Target, a rhodanese-like domain-containing protein from an unclassified Veillonella: TLSLLFYNYITIISKYKSLFEVDVMKRILLLFTLFLSFFSYNFAYNYIMVNDLNTTKATLIDVRSIYARERDTRFQKGATWIDPHSLMDINDFLKLNSYNKEQPFIIYCSCPNDEYSIAMAELMEREGFTHVYILKNGWDELVESTYFIQ

Starting design, a 91-residue minibinder: MSKKGKGFYRKTLYVNGKKKESKEFYFGGPFYLAKQLEKFIDFLIKNNLPKDKIQKLVELFLLNAIKAAKGEKLSDMKVDENVVIKVEPLQ

Predicted complex (target, then binder):
């Protein structure tokens, strides 16, 4: 969650460290921290609940890490797995679907606060995909539901 | 052709009243902020802005990120009368 966001932020800021005096760096970190205080509650994500899966026609995208999938080998029939840590897999998926960016997708992970699903959805939205949804509470809700088919 | 989703903004840099360049940025979610900041800093460096102006614009960029997180309208970024970035939503 927050550690992933801080890691990404620190990595970028380190790249440009010579541009920033110490007092400016401190103010930038304060602003970033303040930004994070609104993160979970104010961004409008397109959530779908597990109970709505039967009435939603969309391609299911599984973005659980390889380690999460090793710990739980069950898989939703018809879902496509994309390794959230593989830039190649992500780019291949984006290329394959670049022809029809209005195709609807539902993304789920097994991560806290749906963070890998949100990250994938933001990437797809940035790339111009127009109907990207996040399954709220992801795999844990899906695998316990009546929708789950192996 | 180009179908930009929600959260896209065009930023246009003006220096001494003269348009230098426009570039599009995504402010629709938290996970891309670091990449958008990197893109923004590179945009400023490409346009030969001095270090002190870049520092101030990055602060204003992050203030706009906070506004986006709060669901508020983004503001133009004005360093002084000579360095301004106009911010306009694409959707």
């Amino acid at each position: 969650t927050l550690s992933l966001l801080f890691y990404n932020y620190i990595t970028i800021i380190s790249k440009y460290k010579s541009l920033f005096e110490v007092d400016v760096m401190k103010r930038i970190l304060l602003l970033f921290t303040l930004f994070l205080s609104f993160f979970s509650y104010n961004f409008a994500y397109n959530y779908i609940m597990v109970n709505d899966l039967n009435t939603t026609k969309a391609t299911l995208i599984d973005v659980r890490s390889i380690y999460a999938r090793e710990r739980d080998t069950r898989f939703q029939k018809g879902a496509t797995w994309i390794d959230p840590h593989s830039l190649m897999d992500i780019n291949d998926f984006l290329k394959l679907n670049s022809y029809n960016k209005e195709q609807p997708f539902i993304i789920y992970c097994s991560c806290p606060n749906d963070e890998y699903s949100i990250a994938m959805a933001e990437l797809m939205e940035r790339e111009g995909f127009t109907h990207v949804y996040i399954l709220k509470n992801g795999w844990d809700e899906l695998v316990e539901s009546t929708y789950f088919i192996q | 052709m180009s179908k930009k989703g929600k959260g896209f903004y065009r930023k246009t840099l003006y220096v001494n009243g003269k348009k230098k360049e426009s570039k599009e940025f995504y402010f629709g979610g938290p996970f891309y902020l670091a990449k958008q900041l990197e893109k923004f800093i590179d945009f400023l460096i490409k346009n030969n802005l001095p270090k002190d102006k870049i520092q101030k614009l990055v602060e204003l960029f992050l203030l706009n990120a906070i506004k986006a997180a709060k669901g508020e309208k983004l503001s133009d970024m004005k360093v002084d009368e000579n360095v301004v970035i106009k911010v306009e939503p694409l959707q």

The starting design met the target mainly through two helices. The first lay against target residues including Leu5, Tyr16, Phe32 and Glu122, while the second covered a largely hydrophobic stretch from Leu19 to Phe43. All structures and binding effects here were computed, and experiments might show otherwise. Each step was compared with the best design so far, called the parent sequence.

## Step 1: position 32

Mutating tyrosine 32 to methionine, in the binder's first helix, strengthened the modelled interaction and was carried forward. Tyr32 had rested against the target's Glu122, Leu123 and Arg126. As the binder repositioned, Met32 touched Ala119 and Leu123 and formed a hydrogen bond to Glu122 involving the backbone. A slimmer, flexible side chain may have fitted this surface more easily.

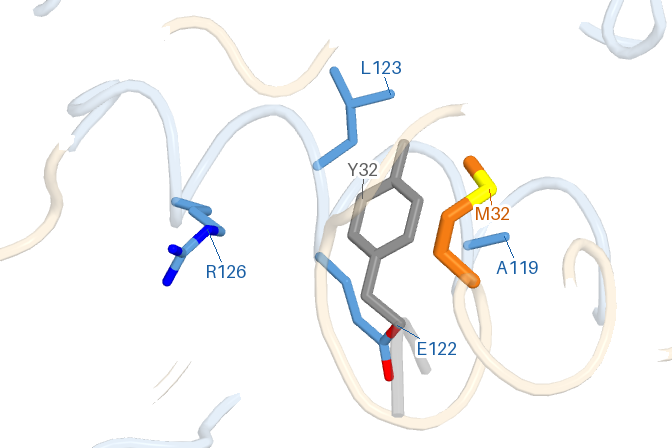
Tyrosine 32 to methionine near target Ala119, Glu122, Leu123 and Arg126, with the old side chain gray, the new one orange and target residues blue. Each close-up shows one of several predicted models, with close polar atoms joined by dashes; the text goes by what most predictions agree on, which may be fewer bonds.

## Step 2: position 38

Changing glutamate 38 to serine, further along that helix, left predicted affinity about level, and the parent sequence stayed. The salt bridge to the target's Lys15 disappeared, but Ser38 hydrogen-bonded to target Tyr16, perhaps in compensation.

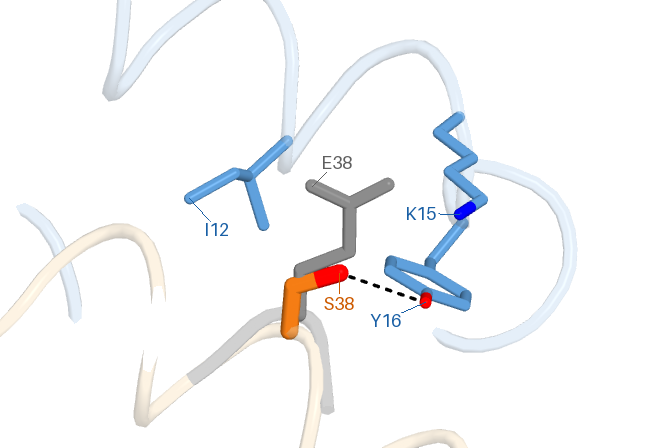
Glutamate 38 to serine beside target Ile12, Lys15 and Tyr16.

## Step 3: position 38

With glutamate 38 changed to phenylalanine, the design was a poorer predicted binder. The ring touched the target's Thr11, Ile12, Lys15 and Tyr16, but the salt bridge was gone and the binder moved, bringing its Lys6 near the like-charged target Lys136. Since serine was tolerated, bulk or lost polarity seemed a likelier cause than the missing charge alone.

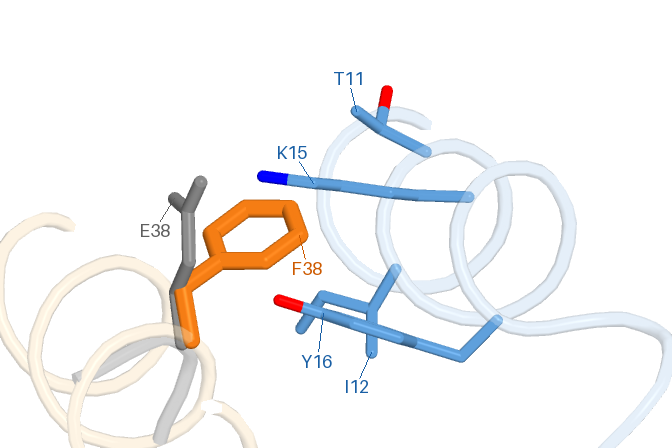
Glutamate 38 to phenylalanine near target Thr11, Ile12, Lys15 and Tyr16, with the old binder overlaid on the new pose.

## Step 4: position 55

Predicted affinity fell when glutamine 55, in the second helix, was changed to asparagine. Both amides hydrogen-bonded to the backbone of target Leu19 and touched Phe20 and Val24, so local contacts did not explain the loss. The shorter side chain may have forced the accompanying repositioning, which separated binder Phe31 from target Ile118.

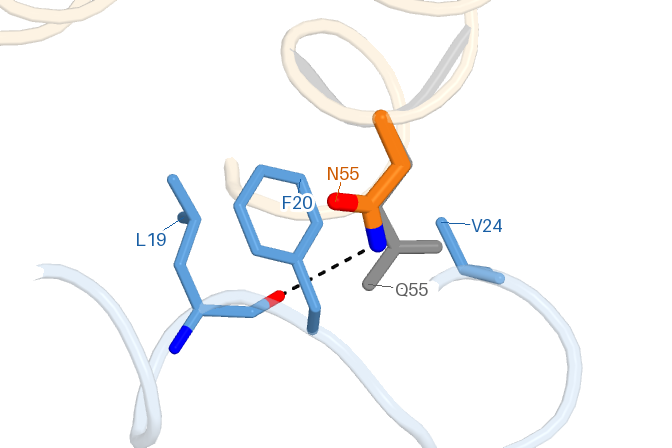
Glutamine 55 to asparagine near target Leu19, Phe20 and Val24, with the old binder overlaid on the new pose.

## Step 5: position 29

The mutation of glycine 29 to proline, in the loop before the first helix, brought a predicted loss. Glycine had only grazed the target, whereas proline met its Phe39, Phe43, Ile118 and Glu122. However, the binder's Pro30 lost target Phe43 and its Phe31 lost target Leu5, suggesting that the added side chain disturbed its neighbours.

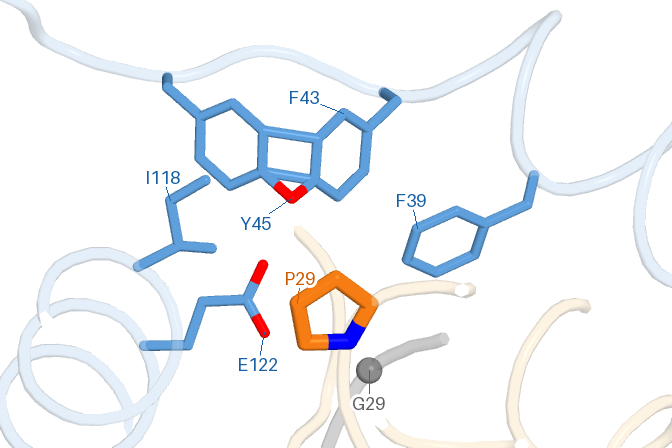
Glycine 29 to proline among target Phe39, Phe43, Tyr45, Ile118 and Glu122.

## Step 6: position 34

Changing alanine 34 to leucine, in the first helix, gave a better predicted binder, which became the parent sequence. Alanine had reached only the target's Tyr9, while leucine also met Asn8, Ile12 and Phe32. It probably filled a mostly hydrophobic space that a methyl group had left open.

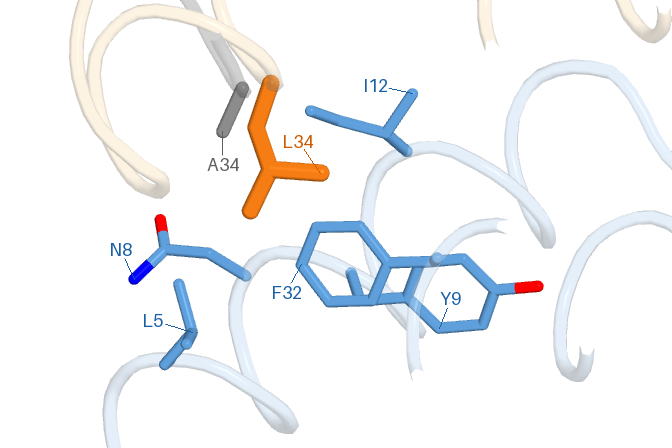
Alanine 34 to leucine among target Leu5, Asn8, Tyr9, Ile12 and Phe32.

## Step 7: position 39

The mutation of lysine 39 to arginine, also in the first helix, made no appreciable difference to the modelled interaction and was not kept. Lysine had brushed the target's Leu87. The binder moved, but arginine found no lasting partner.

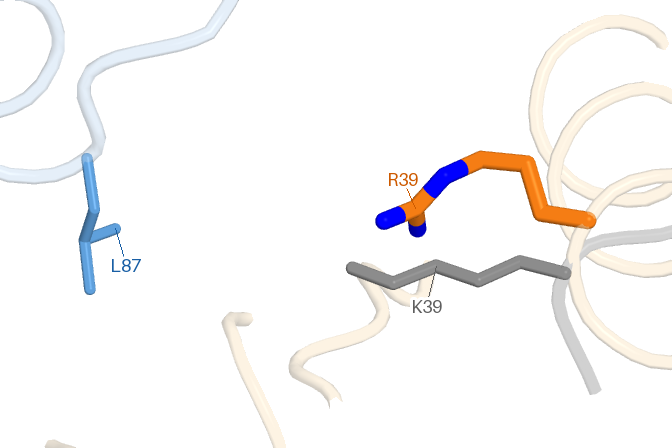
Lysine 39 to arginine near target Leu87.

## Step 8: positions 26, 35 and 39

Tyrosine 26 to leucine, lysine 35 to glutamate and lysine 39 to arginine together produced a predicted gain, and all were carried forward. The binder settled into a different position, with residue 26, on its second strand, exchanging target Leu123 for Tyr116. In the first helix, Lys35 had formed a salt bridge with target Glu115; Glu35 instead hydrogen-bonded to Ser65, His85 and Tyr116, whose side chains can donate to a carboxylate.

The binder's Arg39 now lay against target Tyr67 and hydrogen-bonded to His85, while its Phe8 gained target His85 and Ile90. Arginine alone had been neutral, so the other mutations were probably needed, but their shares could not be separated.

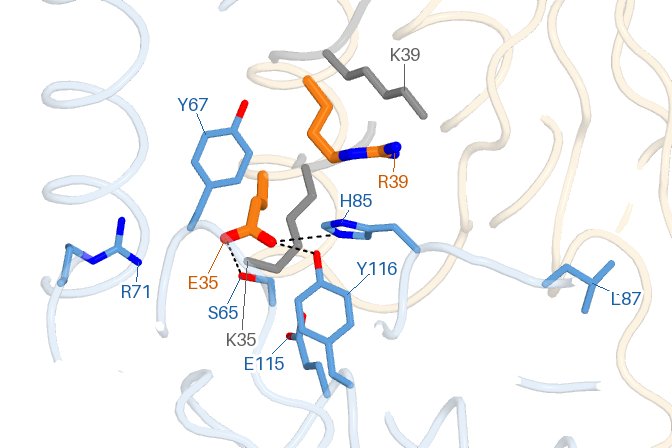
Lysine 35 to glutamate and lysine 39 to arginine near target Ser65, Tyr67, His85, Glu115 and Tyr116.

## Step 9: position 35

Replacing glutamate 35 with tryptophan weakened the modelled interaction. The indole lay against the target's Pro84, His85 and Tyr116, but the hydrogen bonds to Ser65, His85 and Tyr116 vanished and the binder was displaced. Nonpolar contact apparently could not replace that polar network.

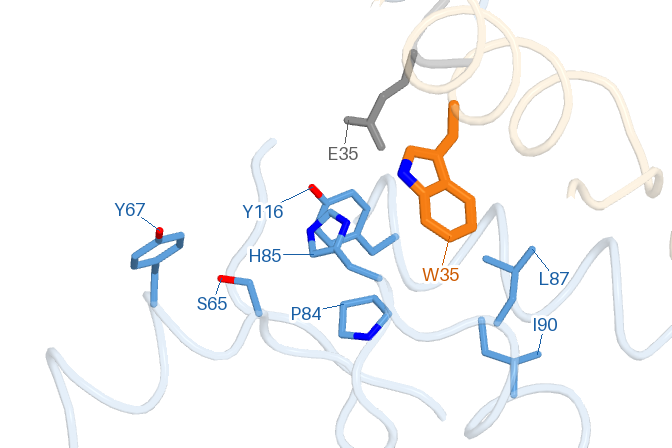
Glutamate 35 to tryptophan near target Ser65, Tyr67, Pro84, His85 and Tyr116.

## Step 10: positions 33, 35 and 59

Combining leucine 33 to methionine, glutamate 35 to aspartate and glutamate 59 to valine made the design far less likely to bind, by the model. Met33 preserved the contacts with target Phe32 and Phe35. The shorter Asp35 kept only the hydrogen bond to target Tyr116, and Val59, in the second helix, lost both the salt bridge to target Arg27 and the contact with Leu31. The polar losses were plausible causes, though no mutation was tested alone.

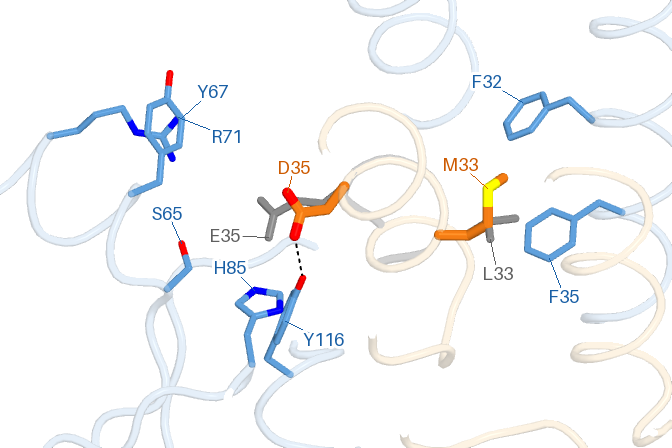
Glutamate 35 to aspartate and leucine 33 to methionine near target Phe32, Phe35, Ser65, His85 and Tyr116.

## Step 11: position 35

Changing glutamate 35 to glutamine lowered predicted affinity. Although similar in length, the neutral amide held only the target's Tyr116, giving up Ser65, Tyr67 and His85. Taken with the aspartate variant, this suggested that the network needed both glutamate's charge and its reach.

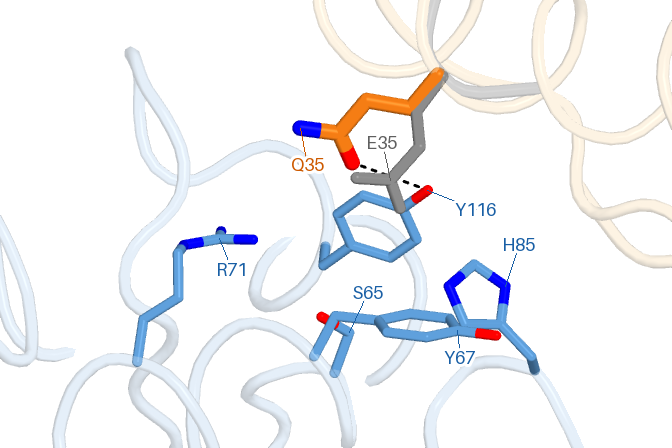
Glutamate 35 to glutamine near target Ser65, Tyr67, Arg71, His85 and Tyr116.

## Step 12: position 39

A predicted loss followed the mutation of arginine 39 to histidine. Arginine had engaged the target's Tyr67 and His85, whereas histidine made no stable contact, and binder Glu35 also lost target Ser65 and Tyr67. In this arrangement, the long arginine seemed both to reach the target and to support the nearby network.

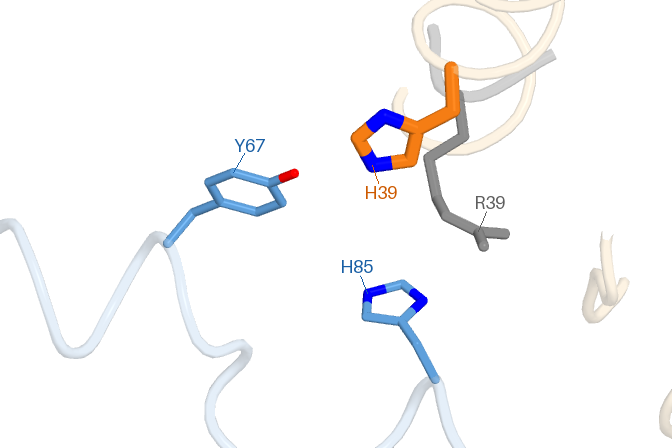
Arginine 39 to histidine near target Tyr67 and His85.

## Step 13: position 31

The modelled interaction became much weaker with phenylalanine 31 changed to isoleucine, near the start of the first helix. Isoleucine retained the target's Leu5, Asn8, Pro112 and Glu115 but missed Leu4, and the binder's Leu26 and Glu35 no longer rested against target Tyr116. The flat aromatic ring may have seated the helix in a way that a smaller, branched side chain could not.

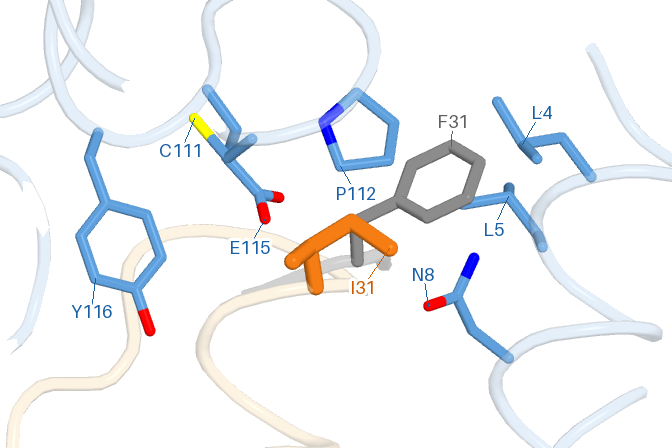
Phenylalanine 31 to isoleucine among target Leu4, Leu5, Asn8, Pro112 and Glu115.

## Step 14: position 8

Mutating phenylalanine 8 to glutamate, on the first strand, yielded a poorer predicted binder. The ring had covered the target's His85, Leu87 and Ile90, a largely nonpolar patch that the carboxylate did not engage. The binder reoriented, and a new salt bridge between its Lys6 and target Glu125 evidently did not make up the difference.

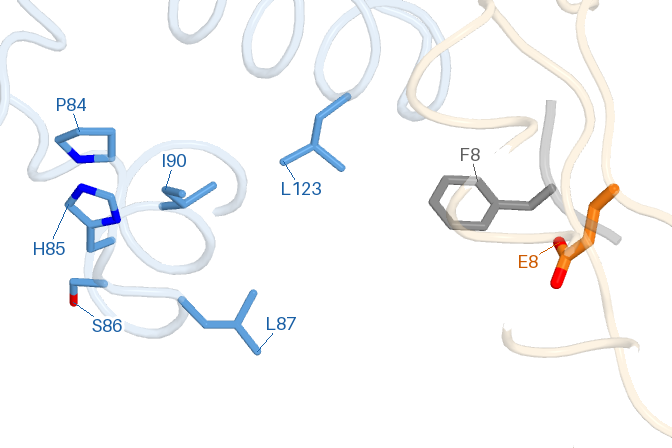
Phenylalanine 8 to glutamate near target His85, Leu87 and Ile90.

## Step 15: position 29

After glycine 29 was changed to lysine, the design was less likely to bind, by the model. Lysine added a salt bridge to the target's Glu122 and lay along Phe39, Glu115, Ile118 and Ala119, yet binder Phe31 lost target Leu4 and binder Leu26 lost target Tyr116. As with proline, extra contacts came with losses nearby, so this loop may have needed glycine's small size or backbone freedom.

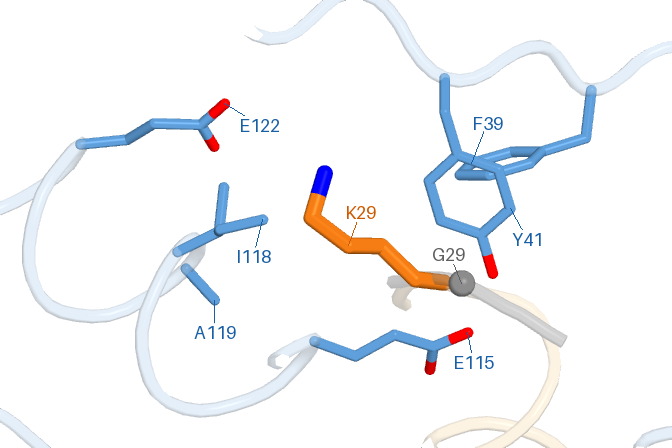
Glycine 29 to lysine near target Phe39, Glu115, Ile118, Ala119 and Glu122.

## Step 16: positions 32, 34 and 38

Methionine 32 to glutamine, leucine 34 to phenylalanine and glutamate 38 to asparagine jointly caused a large fall in predicted affinity. Gln32 kept methionine's contacts with target Glu115 and Tyr116, while Phe34 exchanged target Phe32 for Ile12. Asn38 replaced the salt bridge to target Lys15 with a hydrogen bond and lost Tyr67. Elsewhere, the binder's Gln36 and Asp42 lost hydrogen bonds to target Tyr116 and Tyr67, respectively. No single mutation could be blamed.

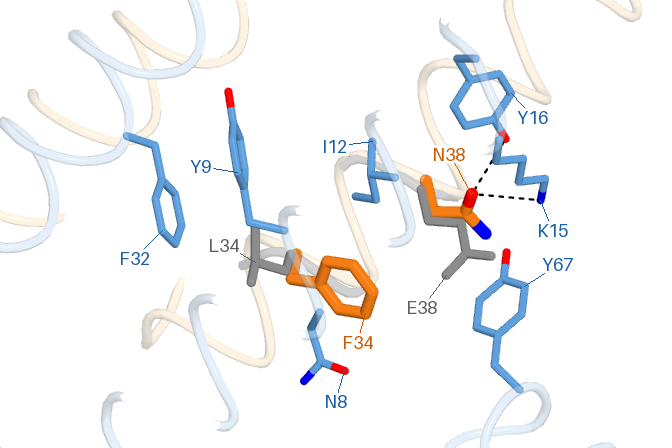
Glutamate 38 to asparagine and leucine 34 to phenylalanine near target Tyr9, Ile12, Lys15, Tyr16, Phe32 and Tyr67.

## Step 17: position 1

Changing methionine 1 to phenylalanine, at the binder's amino terminus, raised predicted affinity and was kept. Methionine had only skimmed the target's Arg126 and phenylalanine had no persistent contact, so the interface offered no explanation.

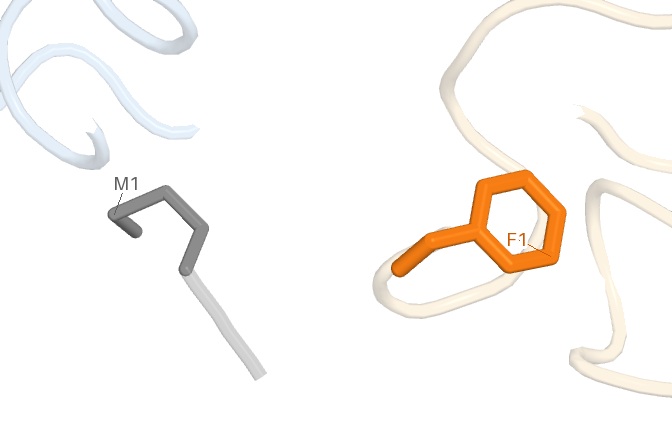
Methionine 1 to phenylalanine, with the old binder overlaid on the new pose and no target residue close enough to be drawn.

## The final design

The best design overall came from step 17: FSKKGKGFYRKTLYVNGKKKESKEFLFGGPFMLLEQLERFIDFLIKNNLPKDKIQKLVELFLLNAIKAAKGEKLSDMKVDENVVIKVEPLQ

It differed from the start by Phe1, Leu26, Met32, Leu34, Glu35 and Arg39. It was a far better predicted binder, and its interface was modelled with confidence.

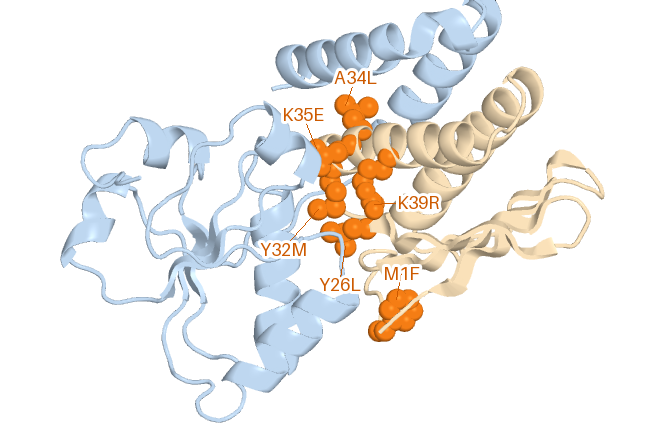
The whole final complex, with the target pale blue, the binder pale orange and the side chains that differ from the start as orange spheres.

## What the target asked of a binder

The predictions favored a hydrophobic anchor on the binder's first helix: aromatic Phe31 against target Leu4, Leu5 and Pro112, leucine over alanine at 34 against target Tyr9 and Phe32, and methionine over tyrosine at 32. Binder Phe8 suited the patch at target Leu87 and Ile90. On the second helix, Val58, Leu62, Ile66 and Ala69 covered the target's nonpolar surface from Phe20 to Phe39, although they were never varied.

Beside these, the model preferred polar side chains with enough reach: Glu35 toward target Ser65 and Tyr116, Arg39 toward target Tyr67 and His85, and Gln55 toward the backbone of target Leu19. Position 38 accepted glutamate or, in an early parent sequence, serine near target Lys15 and Tyr16.

The predictions argued against replacing the binder's Gly29, putting bulky aromatics at 35 or 38, neutralizing Glu35, shortening the side chains at 39 or 55, or exchanging Phe31 for isoleucine or Phe8 for glutamate. Added contacts were an unreliable guide to predicted affinity when they came at the expense of existing ones.